# An antibody Fv against the cement protein Gp24

An arginine on a strand is the most distinctive residue in this site on Gp24, a structural cement protein from Oceaniglobus. Around it lie loops rich in aspartate, threonine and glycine. All structures and binding changes described here are a model's predictions, not experimental observations.

The target, possibly one domain of the protein: MAVQSTYAETMPVALNGMIANTEPNVLISREVQTAAIGFGKVVKQGTADKQVQAATAANDVVRGITVRDQSATGDEFAVADSALVMTKGVIWVTAFDTVVAGAPVYMRVAGGAGKFTDTTTDNLAIPGAIFETSGAADELVAIRLG

The starting Fv: VH: QVQLQESGPGLVAPSQSLSITCTVSGFSITQHDFNWVRQPPGKGLEWLGMISVKGDTFYNSALKSRLSISKDNSKSQVFLKMNSLHTDDTARYYCARELPTGGFYWGQGTTVTVSS VL: DIVLTQSPASLSASVGETVTITCRASGNIDGYVAWYQQKQGKSPQLLVYYASDLADGVPSRFSGSGSGTQYSLKINSLQPDDFGSYYCQHDFSLPYTFGGGTKLEIK

Predicted complex (target, then binder):
């Protein structure tokens, strides 16, 4: 009789910008404008219909979050490259501070910019998004878009 | 008319504790992160730590074991405590709020001298 | 922790000259760099945020630039009021850190 004494054989390695599950999602392709954009970053509409830029201000109009599409050490989409942008689905991102599952999602635009929080003031709201998981500062957490 | 006013003890003996109060007016402290920074005489700026809106605290790695940041929303005050003072802790201590664009909005600072 | 290495530590220059101060980060900070000017006995004042955006009221002879780990502050056509200390700071990740400072003195 073989006894399976496996602990978690390997925990899935979550990385910033990874799609968190196999549920249906919506990904769009957009050209990176002005500056390179890392994975798991909020983007805003660029000056042309098929372009995006990193969101950097609390009043930016959110287009989605960049998706990690390869396991490269570069960790970003270069200017003029085609970025994958999630508009609907569940994605791993980095928390700025303590976040609670079910809370609405905001992105820091100053001080830890690009990380995510559930506090409203001076931060960019991600419309319709909620935290799927809770987490402490600098932990990976899943958020549900759209 | 946003104001950050630091007040502290001025002179403290080595091995004792330092307590500094930042009194805030012109906006709600419940909605912003607050930072502490010090500057020894003739030297550069050193970030000490911050307290988030959620009350999470973050500290300078080298000083973490001696620092404590807290706040009292009902008094509109943010506090810095530093234990086990050394003469090297002589500095001007600032509280600061991060601006929505990035960068700090600074108080005037308060000077603390640690001497035996 | 991300360390900011600022150079030079001190600099002498004449009115009308152009100077450049550099700030090198020990890791990528994605442009999340602020620059401050500090006059003796005063609090630091913000000059530049997000690597290149000028704070309100800052003269256009100040400019910031850089990306990744390399950043600079350029002061064209120095004025007497520009002498003082300059600091870079990142707020990309906690803990935040400052550069060691640059003292700009009249020659």
């Amino acid at each position: 009789m073989a006894v399976q004494s496996t602990y978690a054989e390997t925990m899935p390695v979550a990385l910033n910008g990874m799609i968190a599950n196999t549920e249906p999602n919506v990904l769009i392709s957009r050209e990176v404008q002005t500056a390179a954009i890392g994975f798991g970053k909020v983007v805003k509409q660029g000056t042309a219909d098929k372009q995006v830029q990193a969101a950097t201000a609390a009043n930016d109009v959110v287009r989605g979050i960049t998706v990690r599409d390869q396991s490269a050490t570069g960790d970003e989409f270069a200017v003029a490259d085609s970025a994958l942008v999630m508009t609907k689905g569940v994605i791993w991102v980095t928390a700025f501070d303590t976040v609670v599952a079910g809370a609405p999602v905001y992105m820091r635009v100053a001080g830890g910019a690009g990380k995510f929080t559930d506090t409203t003031t001076d931060n960019l709201a991600i419309p319709g998004a909620i935290f799927e998981t809770s987490g402490a500062a600098d932990e990976l957490v899943a958020i549900r878009l759209g | 008319q946003v104001q950050l006013q630091e007040s502290g003890p001025g002179l403290v003996a080595p091995s004792q504790s330092l307590s500094i109060t930042c009194t805030v007016s012109g906006f709600s402290i419940t909605q912003h992160d607050f930072n502490w920074v010090r500057q020894p005489p003739g030297k550069g700026l050193e970030w000490l730590g911050m307290i988030s809106v959620k009350g999470d605290t973050f500290y300078n790695s080298a000083l973490k074991s001696r620092l404590s940041i807290s706040k009292d929303n009902s008094k509109s005050q943010v506090f810095l405590k530093m234990n086990s003072l050394h003469t090297d802790d002589t500095a001007r201590y600032y509280c600061a709020r991060e601006l929505p664009t990035g960068g700090f909005y600074w108080g005037q600072g308060t000077t603390v001298t640690v001497s035996s | 922790d991300i360390v900011l290495t600022q150079s030079p530590a001190s600099l002498s220059a004449s009115v009308g000259e152009t100077v450049t101060i550099t700030c090198r980060a020990s890791g990528n900070i994605d442009g999340y760099v602020a620059w401050y000017q500090q006059k003796q006995g005063k609090s630091p004042q913000l000059l530049v945020y997000y690597a290149s955006d000028l704070a309100d009221g800052v003269p256009s002879r100040f400019s910031g630039s850089g990306s990744g780990t390399q950043y600079s502050l350029k002061i064209n056509s120095l004025q007497p009021d520009d002498f003082g200390s300059y600091y870079c700071q990142h707020d990309f990740s906690l803990p935040y850190t400052f550069g060691g400072g640059t003292k700009l003195e009249i020659k």

Antibody residues carry H: or L: for the heavy or light chain and are numbered sequentially along each; target residues have no prefix. The arginine, R108, pairs with H:D33. CDR-H2 lies against D97, T98 and D118, while CDR-L3 holds the glycine loop at G111 and G112. Each design is made from the best one so far, the parent, and compared with it.

## The polar contacts of CDR-H2 and R108

We begin with H:K54R + L:D91H. The lysine forms a salt bridge with D118 and a hydrogen bond to the T98 backbone, and the aspartate sits against G111, bonding to the glycine loop's main chain. The design is inferior by the score. Both replacements keep those bonds, and H:R54 adds contact with D97 and T119, H:S52 bonds to D97, and L:H91 leans on A110 instead of G111. The contacts do not explain the decline.

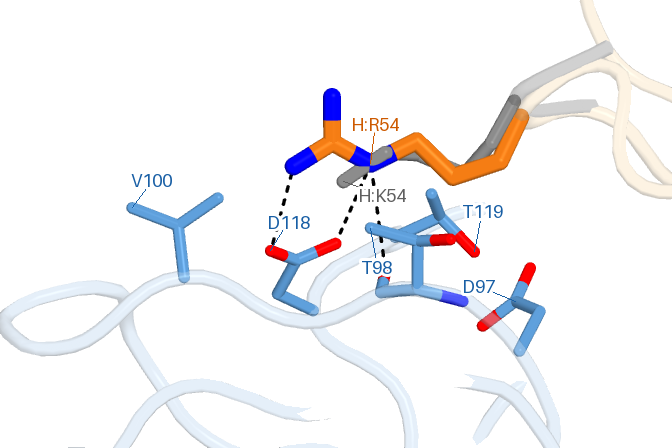
H:K54R beside D97, T98, D118 and T119, with the old side chain gray, the new one orange and target residues blue. Here and below, any dashes link polar atoms that lie close in one sampled model; only those that persist from model to model count as bonds in the text.

H:D33N + H:S52N + H:E98Q alters the partner of R108, a serine grazing D97, and a glutamate bonded to the G111 backbone. This is predicted to be very harmful, and the model cannot place the antibody reliably. Removing two acids near the arginine together may leave its charge uncompensated.

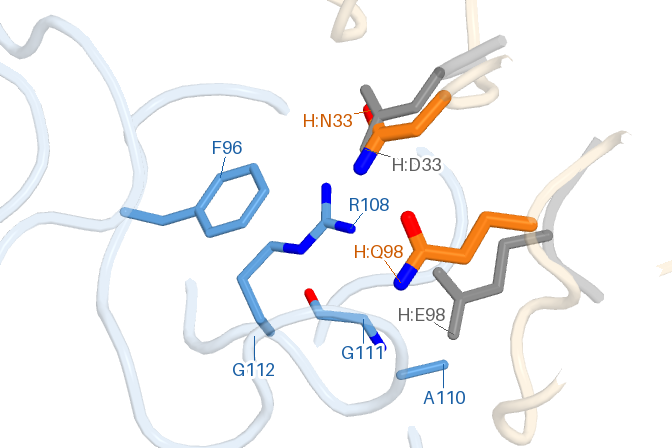
H:D33N and H:E98Q laid onto the parent's pose, near R108 and G111.

H:S52G + L:Y32I removes that serine's side chain and a tyrosine ring resting on A113. The score is essentially unchanged, so the parent stays. The isoleucine hardly reaches A113, but L:Y50 now meets it, and L:F92 gains a backbone hydrogen bond with K115. These gains may offset the loss of the L:Y96 contact with G111 and the H:D56 bond to the T98 backbone.

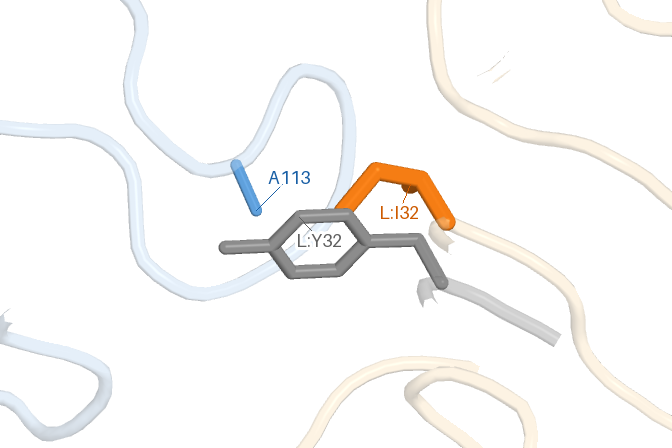
L:Y32I next to A113.

In H:D56K + L:S93T, the serine only brushes K115, while the aspartate bonds to both the side chain and backbone of T98, despite lying against the like-charged D97. By the score this design is far inferior, with no dependable pose. Lysine might seem a natural partner for D97, but it cannot accept hydrogen bonds as aspartate does, which may matter more.

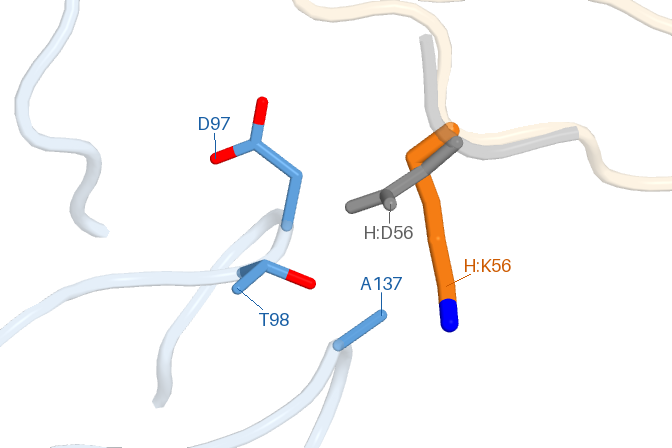
H:D56K laid onto the parent's pose, with D97, T98 and A137.

## Packing around F96 and the flanking loops

H:D33F + H:T101M puts hydrophobic side chains in place of the acid on R108 and a threonine at the edge of A110. The predicted harm is large, and no convincing complex emerges. A bulky ring probably suits the arginine's surroundings poorly, though the methionine is not tested alone.

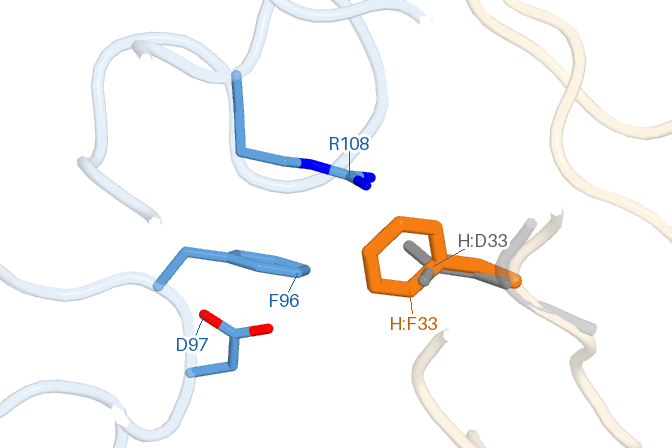
H:D33F near F96, D97 and R108.

H:M50L + L:Y50S changes the methionine against F96 and the tyrosine against T56. The pair is predicted to be harmful. Neither replacement keeps a steady hold on the target, suggesting that at least one of these positions needs its original reach.

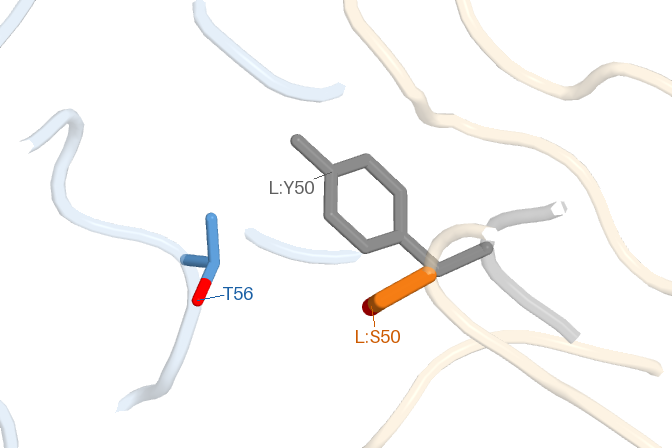
L:Y50S beside T56.

H:D56W + H:P100S + L:D91L replaces the acids on T98 and the glycine loop, along with a proline lying against D122. The result is much inferior by the score, and its pose is unresolved. Neither tryptophan nor leucine can reproduce a carboxylate's hydrogen bonds, a plausible cost, although the proline change may contribute.

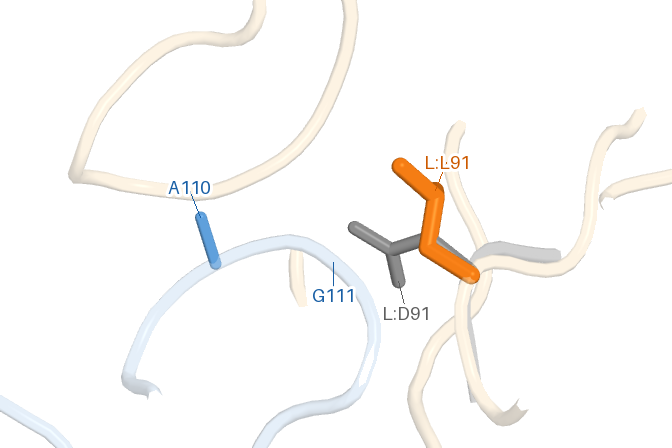
L:D91L near A110 and G111.

With H:K54Q + H:P100G, the lysine bridging to D118 becomes neutral and the proline on D122 becomes glycine. The model predicts severe harm and settles on no binding mode. Glutamine cannot form the salt bridge, and glycine may loosen CDR-H3; either could be responsible.

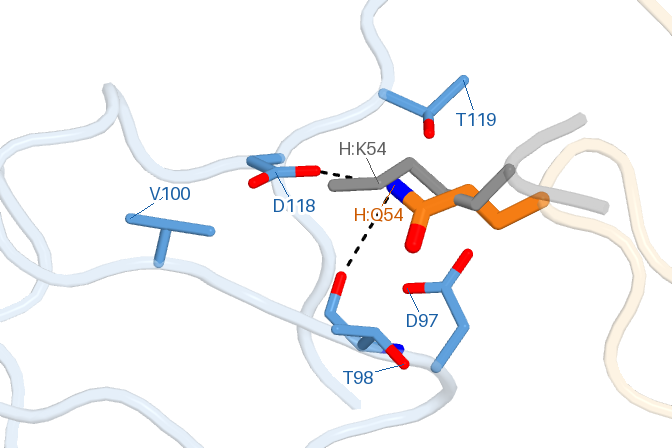
H:K54Q among D97, T98, D118 and T119.

L:S93Q + L:Y96L changes the serine near K115 and the tyrosine covering G111. It comes out inferior by the score. Neither new residue makes a persistent contact. Glycine exposes its backbone to a flat ring, and leucine probably covers that surface less well.

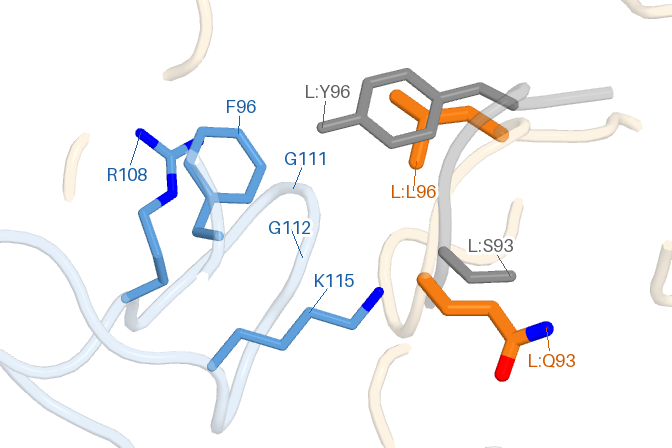
L:Y96L and L:S93Q with F96, R108, G111, G112 and K115.

## The acidic loops at D122 and D97

H:F58N + H:P100D exchanges the ring against A137 and the proline against D122 for polar residues. Here the prediction is strongly harmful. The asparagine loses A137, while the aspartate stays against D122, bringing two negative charges together. Lost packing and repulsion probably compound each other.

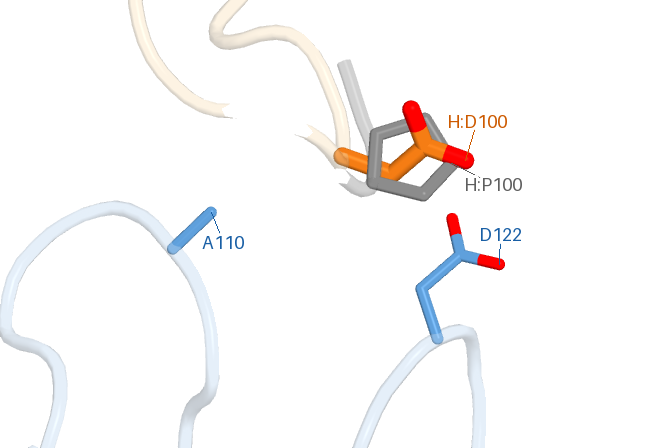
H:P100D with A110 and D122.

H:K54T + H:D56N + H:P100M alters both residues bonded to T98, one also paired with D118, and the proline at D122. This design is far inferior by the score and cannot be placed with confidence. Methionine brings no charge to D122, so repulsion there cannot account for every poor design lacking the proline. Loop shape may matter, as may the weakened CDR-H2 bonds.

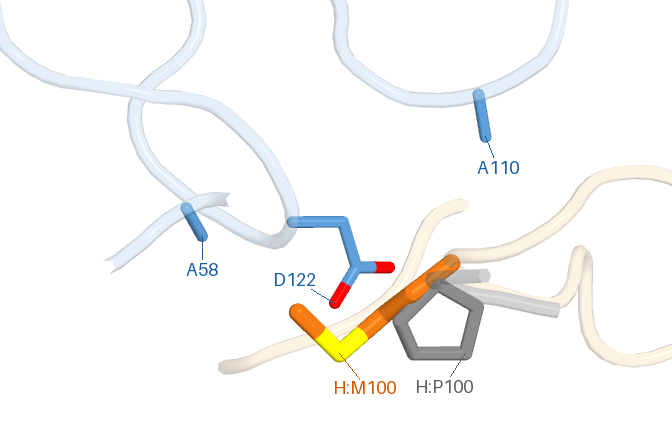
H:P100M near A58, A110 and D122.

H:H32W + H:D56N + L:Y32D changes a histidine skirting D122, the aspartate on T98 and the tyrosine on A113. It is predicted to be very harmful, again without a reliable pose. Even the conservative asparagine at H:56 appears only in poor designs, hinting that the carboxylate matters, but the accompanying changes prevent a firm conclusion.

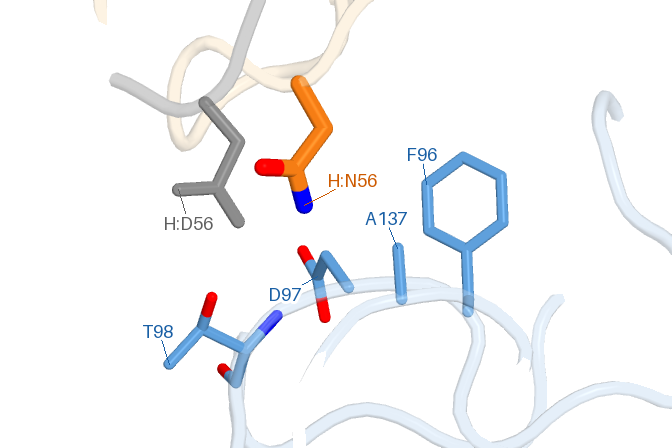
H:D56N with F96, D97, T98 and A137.

## R108, the glycine loop and the rim

H:D33N + L:D91N neutralizes the acids facing R108 and G111. The combination is predicted to be harmless but no gain, and the parent is retained. H:N33 only skims R108 and F96, and L:N91 keeps a main-chain bond to G111. H:S52 bonds to D97, while the H:Q31 contact with T121 and the L:L94 contact with F96 disappear. Tellingly, H:E98 takes over the salt bridge to R108. The earlier H:D33N design also lacked that glutamate, which may explain their different fates.

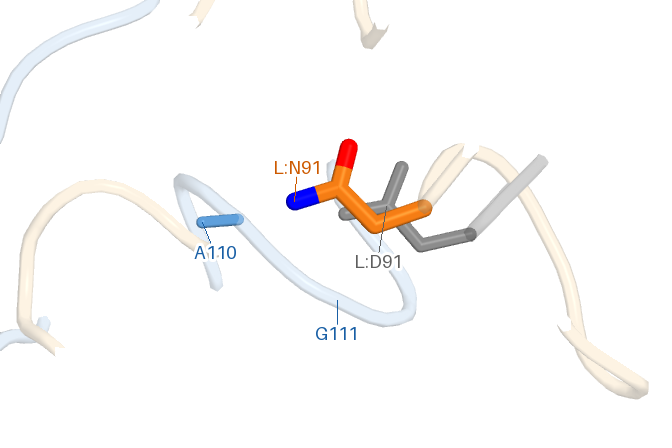
L:D91N beside A110 and G111.

H:Q31D + L:F92L changes a glutamine resting on T121 and a phenylalanine in faint contact with G112 and A113. The design is superior by the score and becomes the parent. Both replacements touch what their predecessors did, so the contacts offer no explanation, and neither change can claim the credit alone.

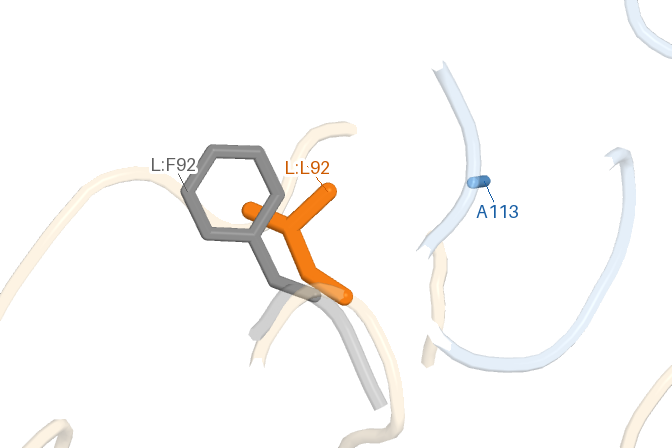
L:F92L next to A113.

On that parent, H:E98N + H:T101Y + L:Y32N replaces the glutamate bonded to G111, the threonine near A110 and the tyrosine on A113. These changes are predicted to be helpful together and are carried forward. All three new residues touch the target only lightly, and H:D56 no longer presses on D97, so the source of the gain is unclear. Losing the glutamate is perhaps affordable because H:D33 still serves R108.

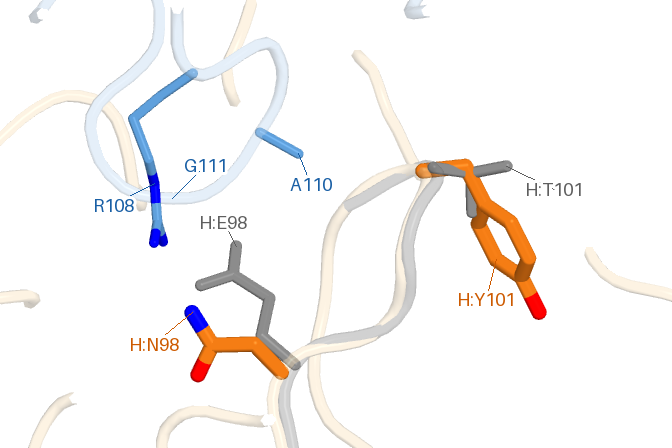
H:E98N and H:T101Y near R108, A110 and G111.

L:S93D + L:L94T then alters the serine just reaching K115 and the leucine against F96. By the score it is superior to its parent, and both changes stay. L:D93 forms a salt bridge with K115, while L:T94 lets go of F96. H:S52 now rests on and bonds to D97, and H:D56 regains its contact there. The new charge pair is the likeliest benefit, since neutral threonine and glutamine at L:93 appeared in poorer designs, though always with other changes.

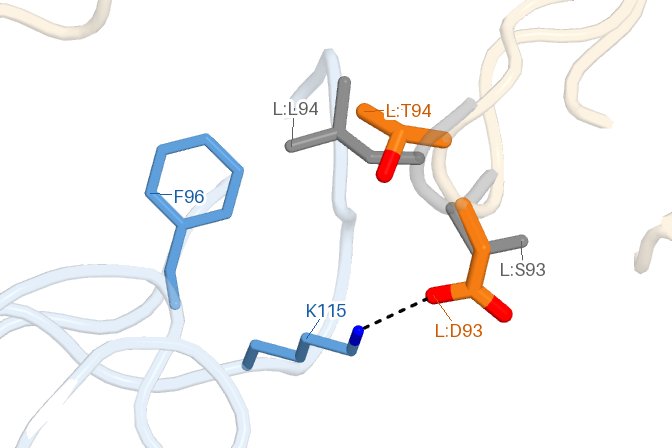
L:S93D and L:L94T with K115 and F96.

## What Gp24 wants from a binder

The best design carries H:Q31D + H:E98N + H:T101Y + L:Y32N + L:F92L + L:S93D + L:L94T. It is far superior to the start by the score, with a confidently modelled interface.

Its sequence: VH: QVQLQESGPGLVAPSQSLSITCTVSGFSITDHDFNWVRQPPGKGLEWLGMISVKGDTFYNSALKSRLSISKDNSKSQVFLKMNSLHTDDTARYYCARNLPYGGFYWGQGTTVTVSS VL: DIVLTQSPASLSASVGETVTITCRASGNIDGNVAWYQQKQGKSPQLLVYYASDLADGVPSRFSGSGSGTQYSLKINSLQPDDFGSYYCQHDLDTPYTFGGGTKLEIK

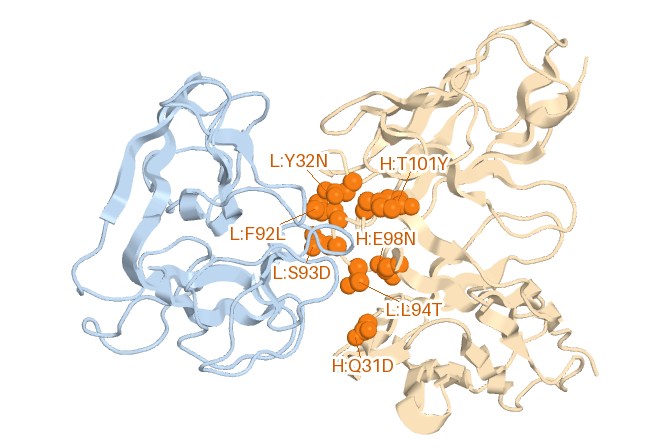
The final complex, with the target pale blue, the binder pale orange and side chains differing from the start as orange spheres.

The predictions favor matched charges: an acid for R108, here H:D33, another at L:93 for K115, and lysine at H:54 for D118. They favor aspartate at H:56 for bonding to T98, even beside D97, and a small polar residue at L:91 against the glycine loop.

Around these, the preferred packing comes from H:M50 on F96, H:V53 on T119, H:P100 on D122, and the rings of H:F58, L:Y50 and L:Y96 on A137, T56 and G111. H:31, H:101, L:32, L:92 and L:94 allow some variation.

The predictions argue against stripping both acids from around R108, placing an acid against D122, shrinking those three rings, or putting bulky hydrophobic residues at H:33, H:56 or L:91. Every design combines changes, so each single-position preference remains an inference.